Mutations in a minibinder directed at a bacterial macro domain protein

The starting design was a 64-residue minibinder that set its first helix, two strands and the adjoining loops against a macro domain-containing protein from Epsilonproteobacteria. All structures and effects on binding reported here were predicted by computation, and none was measured.

Target sequence: MGYKITVKQGNLLEEENATFIVNASNTRLILGSGVSMSFKRHCGHELQEEMGFKLDAIGEELRKGDIVATSSANAKNFRYALHVAIMDYNKGTKECNKYPALNDIEIALENIEPYLEWYAKEHTEPMKLVLPLLGCGTGGLDVCKVSNLYKSFLSRDVSFDCNVVIYGYSEKDYELIKSFMIPSS

Starting design: MKKKFYKKFKKIVKKIKKKLKELGYDSRDYISLQTDETDDGVRIYLIPKRGPSEYPKEILEILE

This is the structural model for those sequences.
């Protein structure tokens, strides 16, 4: 029982047989640039439509760390997308408040875990969660601090089994994540 | 996702938000909904956003 960690370099959307892939999104759930544009290309425009419908149905503004779950739209390699509001693009938000704090990443991880628990209760198949380095791109958070947070969070006991694949885009990020997650022996 | 389903989804969310407010909770801390499309239709799940799954009994009754 618990999390089993793998670290990879590259594009997390290429991970095969994934249950959940986490998208570093924003409070408006707009697929616009960088990694979010990759989601739009890989999953199709239907992903953006589903995100919009679900945000409208919620009827409230998202906060940093909040999650909206969707299907994978046209993608075949994973089942669900977990769209995490990392950047606060809500109207009226001051520039200094647009960016995540480390606590917002902790809240995001806390919000992800109930989806894993739900899936484990509903299914017997192996579960795979694919994570990027949340908040380390546009969000400006330090890779080492986020990696240490991931290490601390994923070392906790849980009632289910989950394979977690953490992606670093660059070789530098990959090596840093690996140094925190994979003990040398 | 069908338009009729999203209208039902939105209605369920409104009921839950109203009940949570009546009970003194901040609905933003408790509402996360997952959908799963099956051959028989679409299933709707209420997944708590934070902390232990501590739904008031009155909320669970709405989902049943």
């Amino acid at each position: 029982m618990g999390y089993k960690i793998t670290v990879k370099q590259g594009n997390l959307l290429e991970e095969e047989n994934a249950t959940f892939i986490v998208n570093a999104s924003n409070t408006r759930l707009i697929l616009g640039s960088g990694v979010s544009m990759s989601f739009k290309r890989h999953c199709g425009h239907e992903l953006q439509e589903e995100m919009g419908f679900k945000l409208d149905a919620i009827g409230e503004e998202l906060r940093k760390g909040d999650i909206v779950a969707t299907s994978s739209a046209n993608a075949k390699n994973f089942r669900y997308a977990l769209h995490v509001a990392i950047m606060d693009y809500n109207k009226g938000t001051k520039e200094c408040n647009k960016y995540p704090a480390l606590n917002d990443i902790e809240i995001a991880l806390e919000n992800i875990e109930p989806y894993l628990e739900w899936y484990a209760k509903e299914h017997t198949e192996p579960m795979k969660l694919v994570l990027p380095l949340l908040g380390c791109g546009t969000g400006g958070l330090d890779v080492c601090k986020v990696s240490n947070l991931y290490k601390s969070f994923l070392s906790r006991d849980v009632s289910f089994d989950c394979n977690v694949v953490i992606y670093g885009y660059s070789e530098k990020d990959y090596e840093l994540i690996k140094s925190f997650m994979i003990p040398s022996s | 996702m069908k338009k009729k389903f999203y209208k039902k989804f939105k209605k369920i969310v409104k009921k839950i938000k109203k009940k949570l407010k009546e009970l003194g909770y901040d609905s933003r801390d408790y509402i996360s909904l997952q959908t799963d499309e099956t051959d028989d239709g679409v299933r709707i799940y209420l997944i708590p956003k934070r902390g232990p799954s501590e739904y008031p009994k009155e909320i669970l009754e709405i989902l049943e």

The binder's first helix lay along target Phe53, Lys54, Asp56 and Ala57. The following loop faced target Glu60 and Arg63, while the strands covered target Tyr80, Pro114, Tyr115 and Trp118. Each mutant was compared with the parent sequence, meaning the best design up to that point.

The first mutant was Lys10→Arg/Ser27→His. In the helix, Lys10 had formed a salt bridge with target Asp56 and rested on Ala57; in the loop, Ser27 had hydrogen bonded to target Glu60. The pair was predicted to improve binding greatly and became the parent sequence. Arg10 kept both contacts, His27 packed against Glu60, and binder Met1 and Phe9 reached target Glu50 and Lys54, respectively, although binder Arg28 lost its salt bridge to Glu60. The larger side chains may have covered this acidic surface better, but their contributions could not be separated.

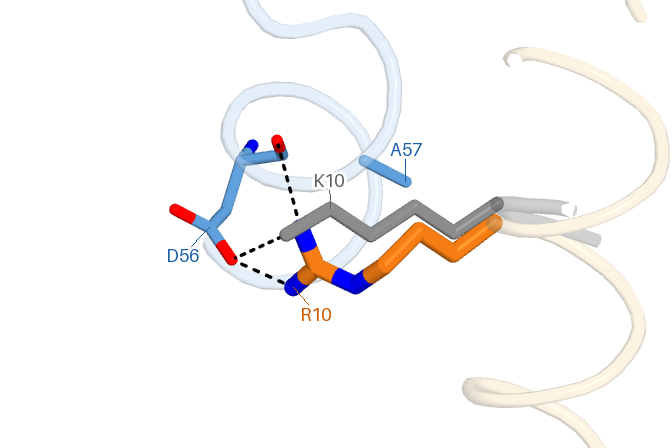
Lys10→Arg beside target Asp56 and Ala57, with the old side chain in gray, the new one in orange and target residues in blue. The close-ups each come from a single predicted structure, whose polar contacts are dashed; the discussion ignores those that don't recur across predictions.

Asp29→His/Ile47→Pro changed a loop residue that formed a salt bridge with target Arg63 and a second-strand residue that sat on target Pro114, Tyr115 and Trp118. Predicted binding was severely impaired, and the complex could not be modelled with confidence. Histidine removed the negative charge, and proline, which lacks a backbone NH, may have distorted the strand. Either could have been responsible.

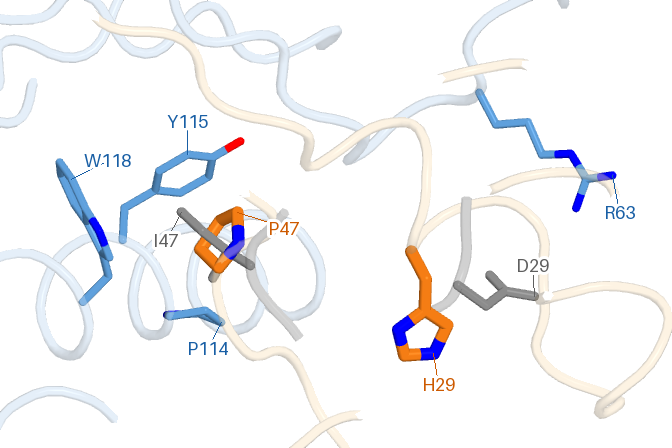
Ile47→Pro and Asp29→His with target Arg63, Pro114, Tyr115 and Trp118.

Tyr6→Lys replaced a helix residue that leaned on target Phe53. This mutation was predicted to improve binding and was carried forward. Lys6 still touched Phe53, and binder Met1, Phe9 and Arg10 now joined it there. A slimmer, more flexible side chain probably let the helix settle around the target's ring.

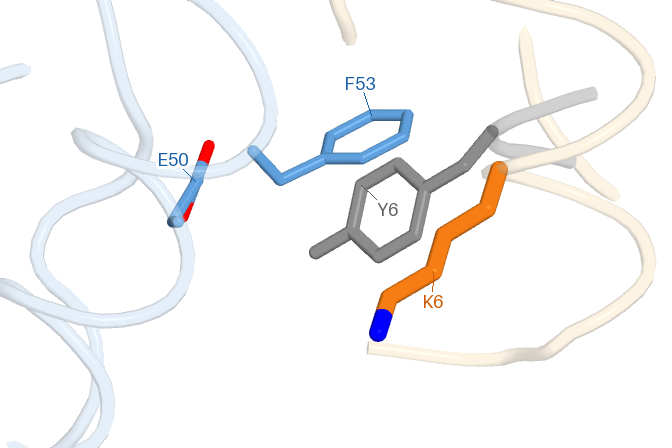
Tyr6→Lys near target Glu50 and Phe53.

In Lys17→Tyr/Pro48→Val, the original helix lysine had hydrogen bonded to the backbone of target Ile58 and formed a salt bridge with Glu60, packing against it as well. The strand proline had only grazed target Pro114. The mutant was predicted to impair binding strongly. Tyr17 lay on target Ala57 and Ile58, Val48 made no lasting contact, and the binder shifted, taking Met1 and Lys6 off target Phe53. Loss of the lysine's polar anchor was a plausible cause, though removing the proline may also have altered the strand.

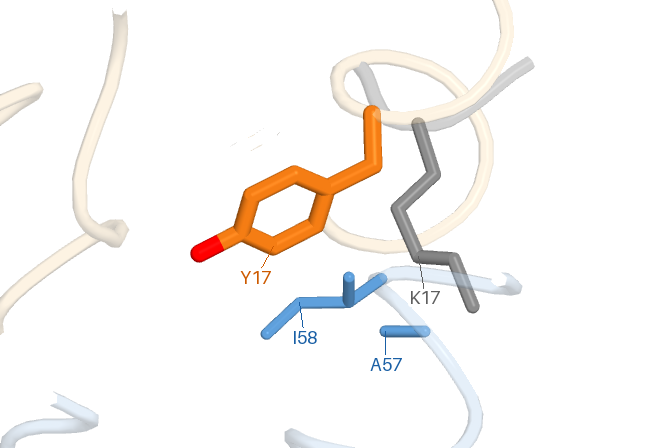
Lys17→Tyr with target Ala57 and Ile58, the old binder laid onto the new pose.

Thr35→Val/Ile47→Leu altered both strands, at the threonine that hydrogen bonded to target Lys54 and the isoleucine over target Pro114, Tyr115 and Trp118. The predicted result was a large impairment of binding. Val35 touched Lys54 but had no hydroxyl to bond with it, Leu47 no longer reached Pro114, and binder Asp36 stopped packing on target Tyr80. Both strands appeared to fit less well, so neither mutation could be singled out from this mutant.

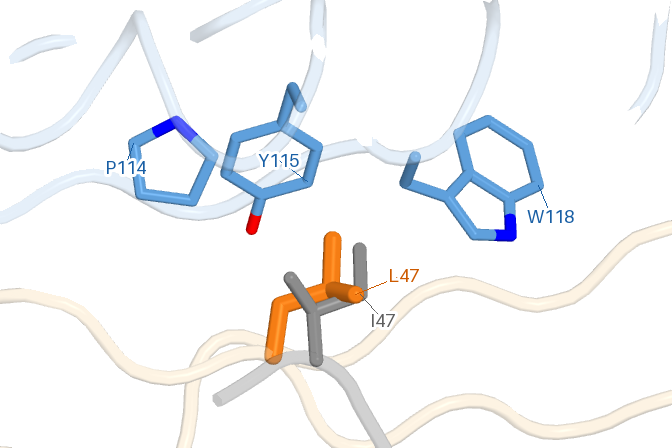
Ile47→Leu against target Pro114, Tyr115 and Trp118.

Ser53→Lys involved a binder loop residue with no stable contact to the target. It was predicted to impair binding. The lysine made no stable contact either, so the interface offered no explanation.

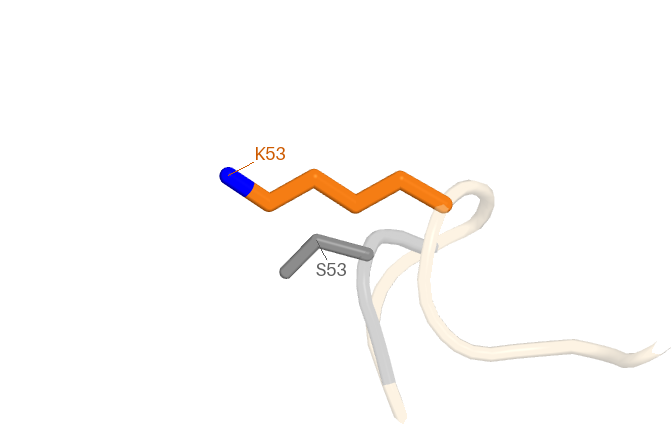
Ser53→Lys, with no target residue near enough to be drawn.

Met1→Leu/Ile47→Leu combined a change at the binder's N-terminus, which had touched target Glu50 and Phe53, with leucine at the strand position over target Pro114, Tyr115 and Trp118. Binding was predicted to be much impaired. Leu1 lost hold of the target, whereas Leu47 kept all of the isoleucine's partners. Binder Asp36 again ceased packing on target Tyr80, and binder Lys49 lost a hydrogen bond to target Asn111. The shorter reach at position 1 or the different branching at position 47 could have accounted for the effect.

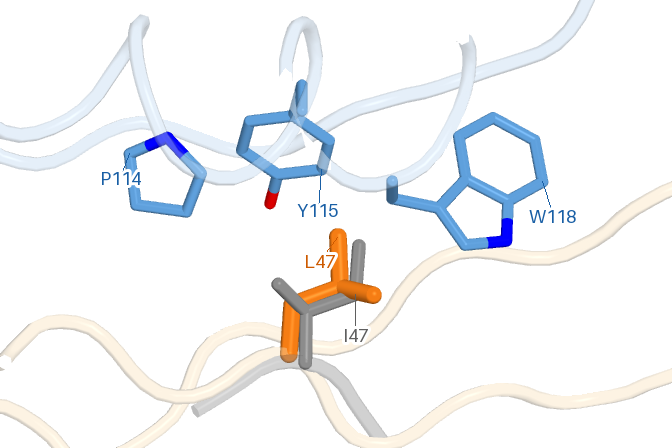
Ile47→Leu beside target Pro114, Tyr115 and Trp118.

Thr35→Val was next examined alone, at the strand position hydrogen bonded to target Lys54. By itself it was predicted to impair binding sharply. The valine scarcely reached Lys54, and hydrogen bonds from binder Leu33 to target Tyr115 and from binder Lys49 to target Asn111 disappeared, although binder Ser32 gained one to Tyr115. Because valine and threonine are nearly the same shape, the hydroxyl was probably what mattered. This mutation could also have been enough to explain the earlier Thr35→Val/Ile47→Leu result.

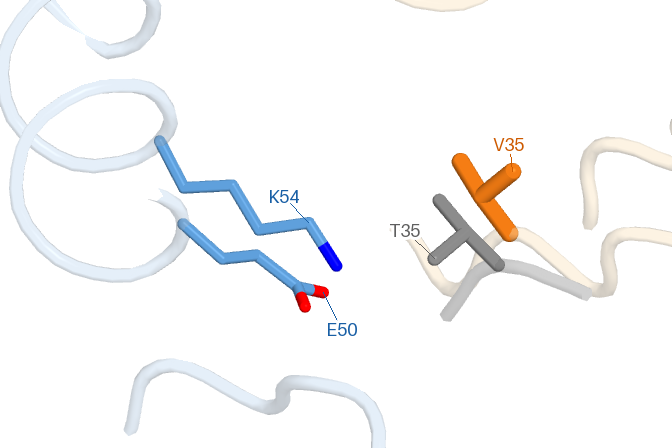
Thr35→Val near target Glu50 and Lys54.

Phe5→Met/Ile47→Thr changed a helix residue that merely brushed target Lys54, together with the isoleucine on target Pro114, Tyr115 and Trp118. A severe impairment of binding was predicted, with no reliable placement of the binder. A small polar threonine would be a poor match for that hydrophobic patch, making it the likelier cause, though it was not tested alone.

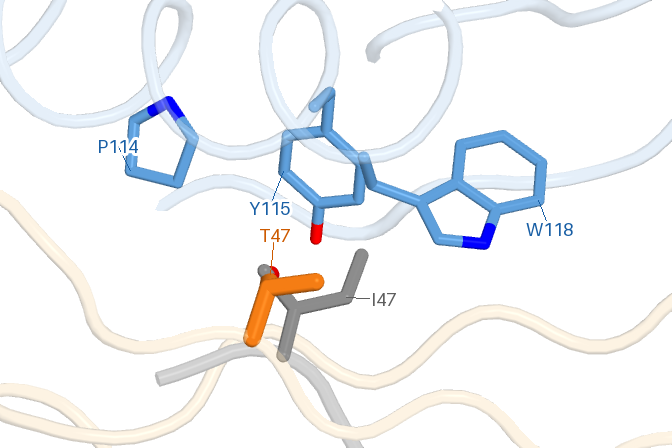
Ile47→Thr with target Pro114, Tyr115 and Trp118.

Arg28→Glu reversed the charge of a loop residue that lay against target Glu60 and Arg63 and hydrogen bonded to the backbone of Glu61, despite its proximity to the like charge of Arg63. The reversal was predicted to impair binding greatly, and no bound arrangement was well defined. Glutamate could not donate the hydrogen bond and would have faced the negative charge of Glu60, costs that apparently outweighed any attraction to Arg63.

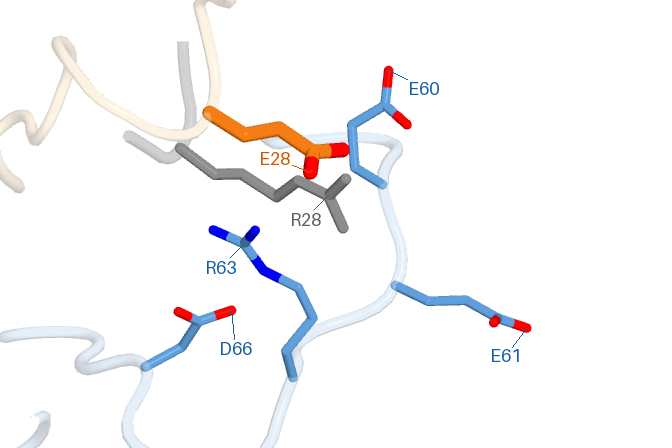
Arg28→Glu among target Glu60, Glu61, Arg63 and Asp66.

Phe5→His/Gly41→Glu altered the helix residue in marginal contact with target Lys54 and a loop glycine with no persistent target contact. Together these mutations were predicted to improve binding, and the mutant became the parent sequence. Neither new residue engaged the target steadily. The contacts therefore did not explain the gain, and it could not be assigned to either mutation.

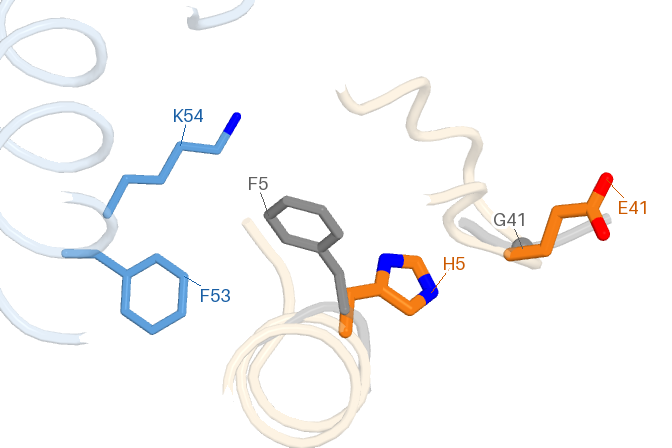
Phe5→His and Gly41→Glu, with target Phe53 and Lys54.

Arg43→Lys/Arg50→Lys exchanged a second-strand arginine and a loop arginine, neither in regular contact with the target in the parent sequence. Predicted binding was essentially unchanged, and the parent sequence was retained. The lysines preserved the charge and likewise made no lasting contact, which probably explained the tolerance.

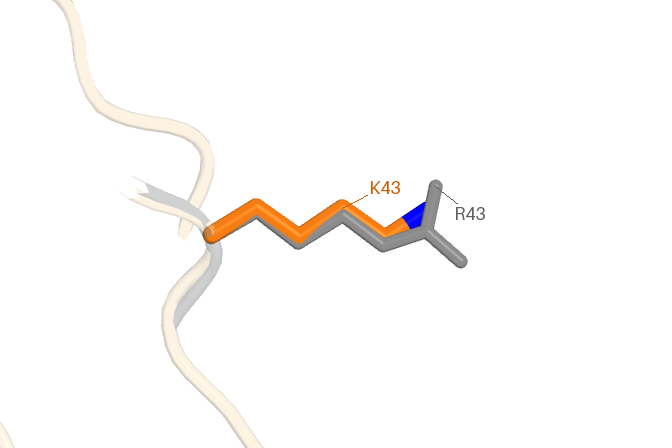
Arg43→Lys, with no target residue close enough to be shown.

Ile47→Leu/Glu54→Ile paired the strand position on target Pro114, Tyr115 and Trp118 with a binder loop position that had no steady partner. The combination was predicted to impair binding heavily. Leu47 kept the same partners, Ile54 found none, and binder Arg50 reached target Ile107 and Glu110, but the hydrogen bond from binder Lys49 to target Asn111 was lost. Every mutant containing Leu47 had now fared much worse, suggesting that the beta-branched isoleucine suited this strand and patch better, although the leucine was always accompanied by another mutation.

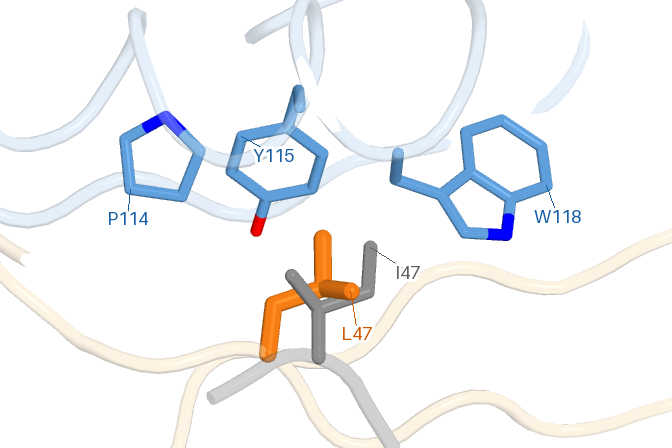
Ile47→Leu over target Pro114, Tyr115 and Trp118.

In Leu33→Tyr/Arg50→Lys, the first-strand leucine had hydrogen bonded through its backbone to target Tyr115, while the loop arginine had no consistent contact. Little change in binding was predicted, and the mutations were not kept. Tyr33 packed on target Ile58 but lost the backbone bond, and Lys50 remained unengaged. Binder Lys17 moved its hydrogen bond from the backbone of target Ile58 to that of Gly59, and binder His27 stopped packing on target Glu60. Gains and losses seemed to cancel.

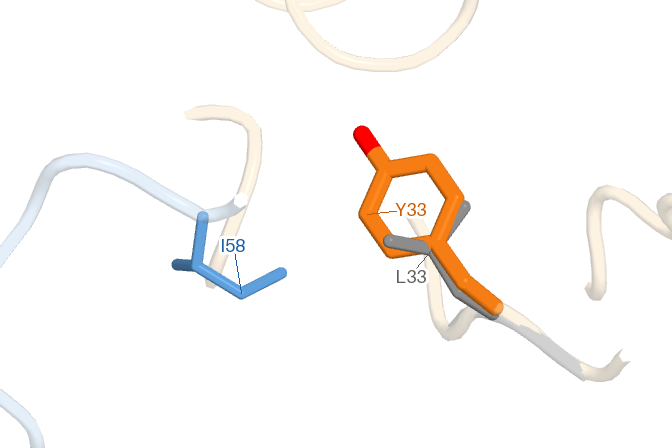
Leu33→Tyr beside target Ile58.

Lys6→Glu/Arg28→Tyr replaced the helix lysine on target Phe53 and the loop arginine that contacted target Glu60, Arg63 and the Glu61 backbone. This mutant was predicted to impair binding severely and gave no dependable model of the complex. As with Arg28→Glu, loss of the long, positively charged hydrogen bond donor was a likely cause. Glu6 may have contributed by bringing a negative charge near target Glu50.

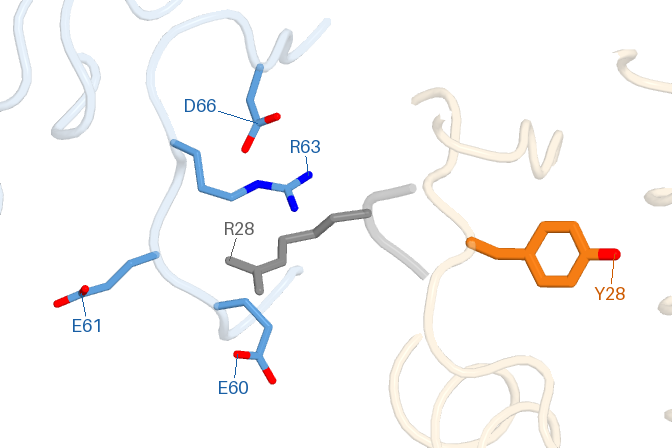
Arg28→Tyr with target Glu60, Glu61, Arg63 and Asp66, the mutant laid onto the earlier design's pose.

Ile16→Val/Leu33→Tyr shortened a helix residue that had no stable target contact and replaced the leucine whose backbone bonded to target Tyr115. Binding was predicted to stay about the same, so the parent sequence stood. Val16 did not engage the target. Tyr33 again met target Ile58 as binder Lys17 switched to the Gly59 backbone, while binder His27 traded its packing on target Glu60 for a hydrogen bond to the Ile58 backbone. The tyrosine appeared to rearrange this area without net benefit.

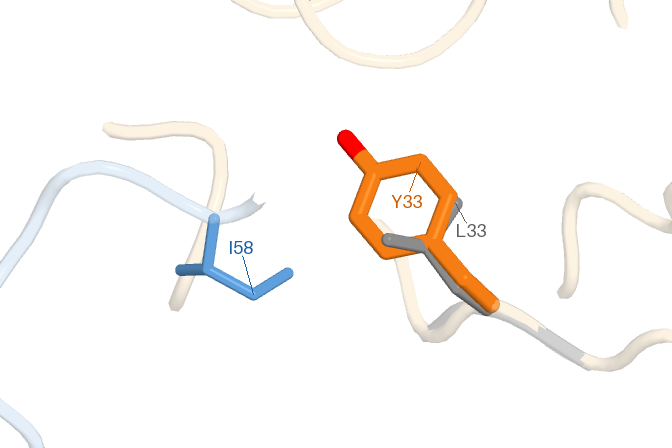
Leu33→Tyr against target Ile58.

Leu33→Tyr/Gln34→Met changed neighbors in the first strand, one bonded through its backbone to target Tyr115 and the other lying on target Tyr80 and Trp118. No appreciable effect on binding was predicted, and the mutant was not adopted. Tyr33 packed on target Ile58 as before, and Met34 added target Ala69 and Tyr115 to the glutamine's partners. The wider hydrophobic contact may have been offset elsewhere, since binder Arg10 left target Ala57 and binder His27 left target Glu60.

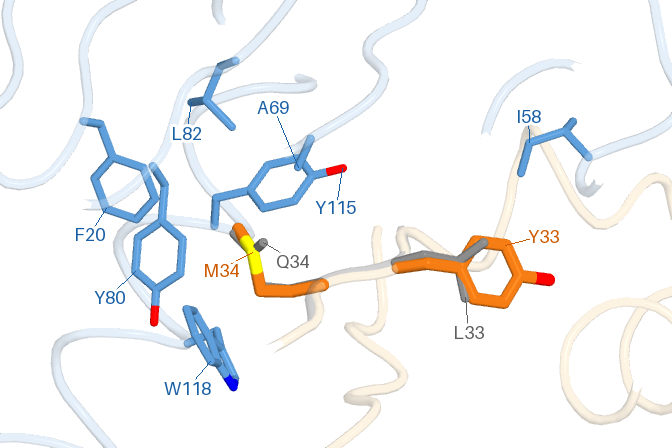
Gln34→Met and Leu33→Tyr with target Phe20, Ile58, Ala69, Tyr80, Leu82, Tyr115 and Trp118.

The best design overall carried Phe5→His/Tyr6→Lys/Lys10→Arg/Ser27→His/Gly41→Glu. It was predicted to improve binding greatly over the starting design, and its interface was modelled with confidence.

Final design: MKKKHKKKFRKIVKKIKKKLKELGYDHRDYISLQTDETDDEVRIYLIPKRGPSEYPKEILEILE

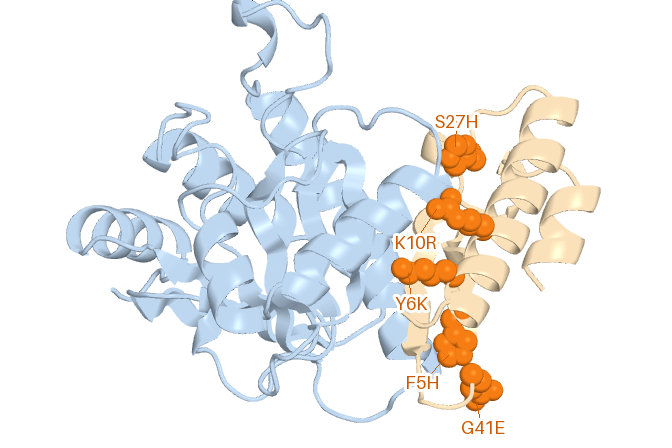
The whole final complex, with the target in pale blue, the binder in pale orange and side chains that differ from the start as orange spheres.

Taken together, the predictions favored a binder helix that surrounded target Phe53 with Met1, Lys6, Phe9 and Arg10, with lysine preferred to tyrosine at position 6. Along the target's acidic stretch they favored positive side chains: Arg10 at Asp56, Lys17 at Glu60 and the Ile58 backbone, and Arg28 at the Glu61 backbone, with His27 lying against Glu60. On the strands they favored a hydroxyl at position 35 for target Lys54 and isoleucine at position 47 for target Pro114, Tyr115 and Trp118. Binder Asp29 and Asp36 paired with target Arg63 and Arg79, though neither was tested alone.

The clearest changes to avoid were Thr35→Val and Arg28→Glu, each strongly unfavorable by itself in the predictions, and to a lesser degree Ser53→Lys. Every replacement of Ile47 and the loss of Lys17 were also disfavored, but only in combination with other mutations. Extra hydrophobic contact at positions 33 and 34 was tolerated without any predicted gain.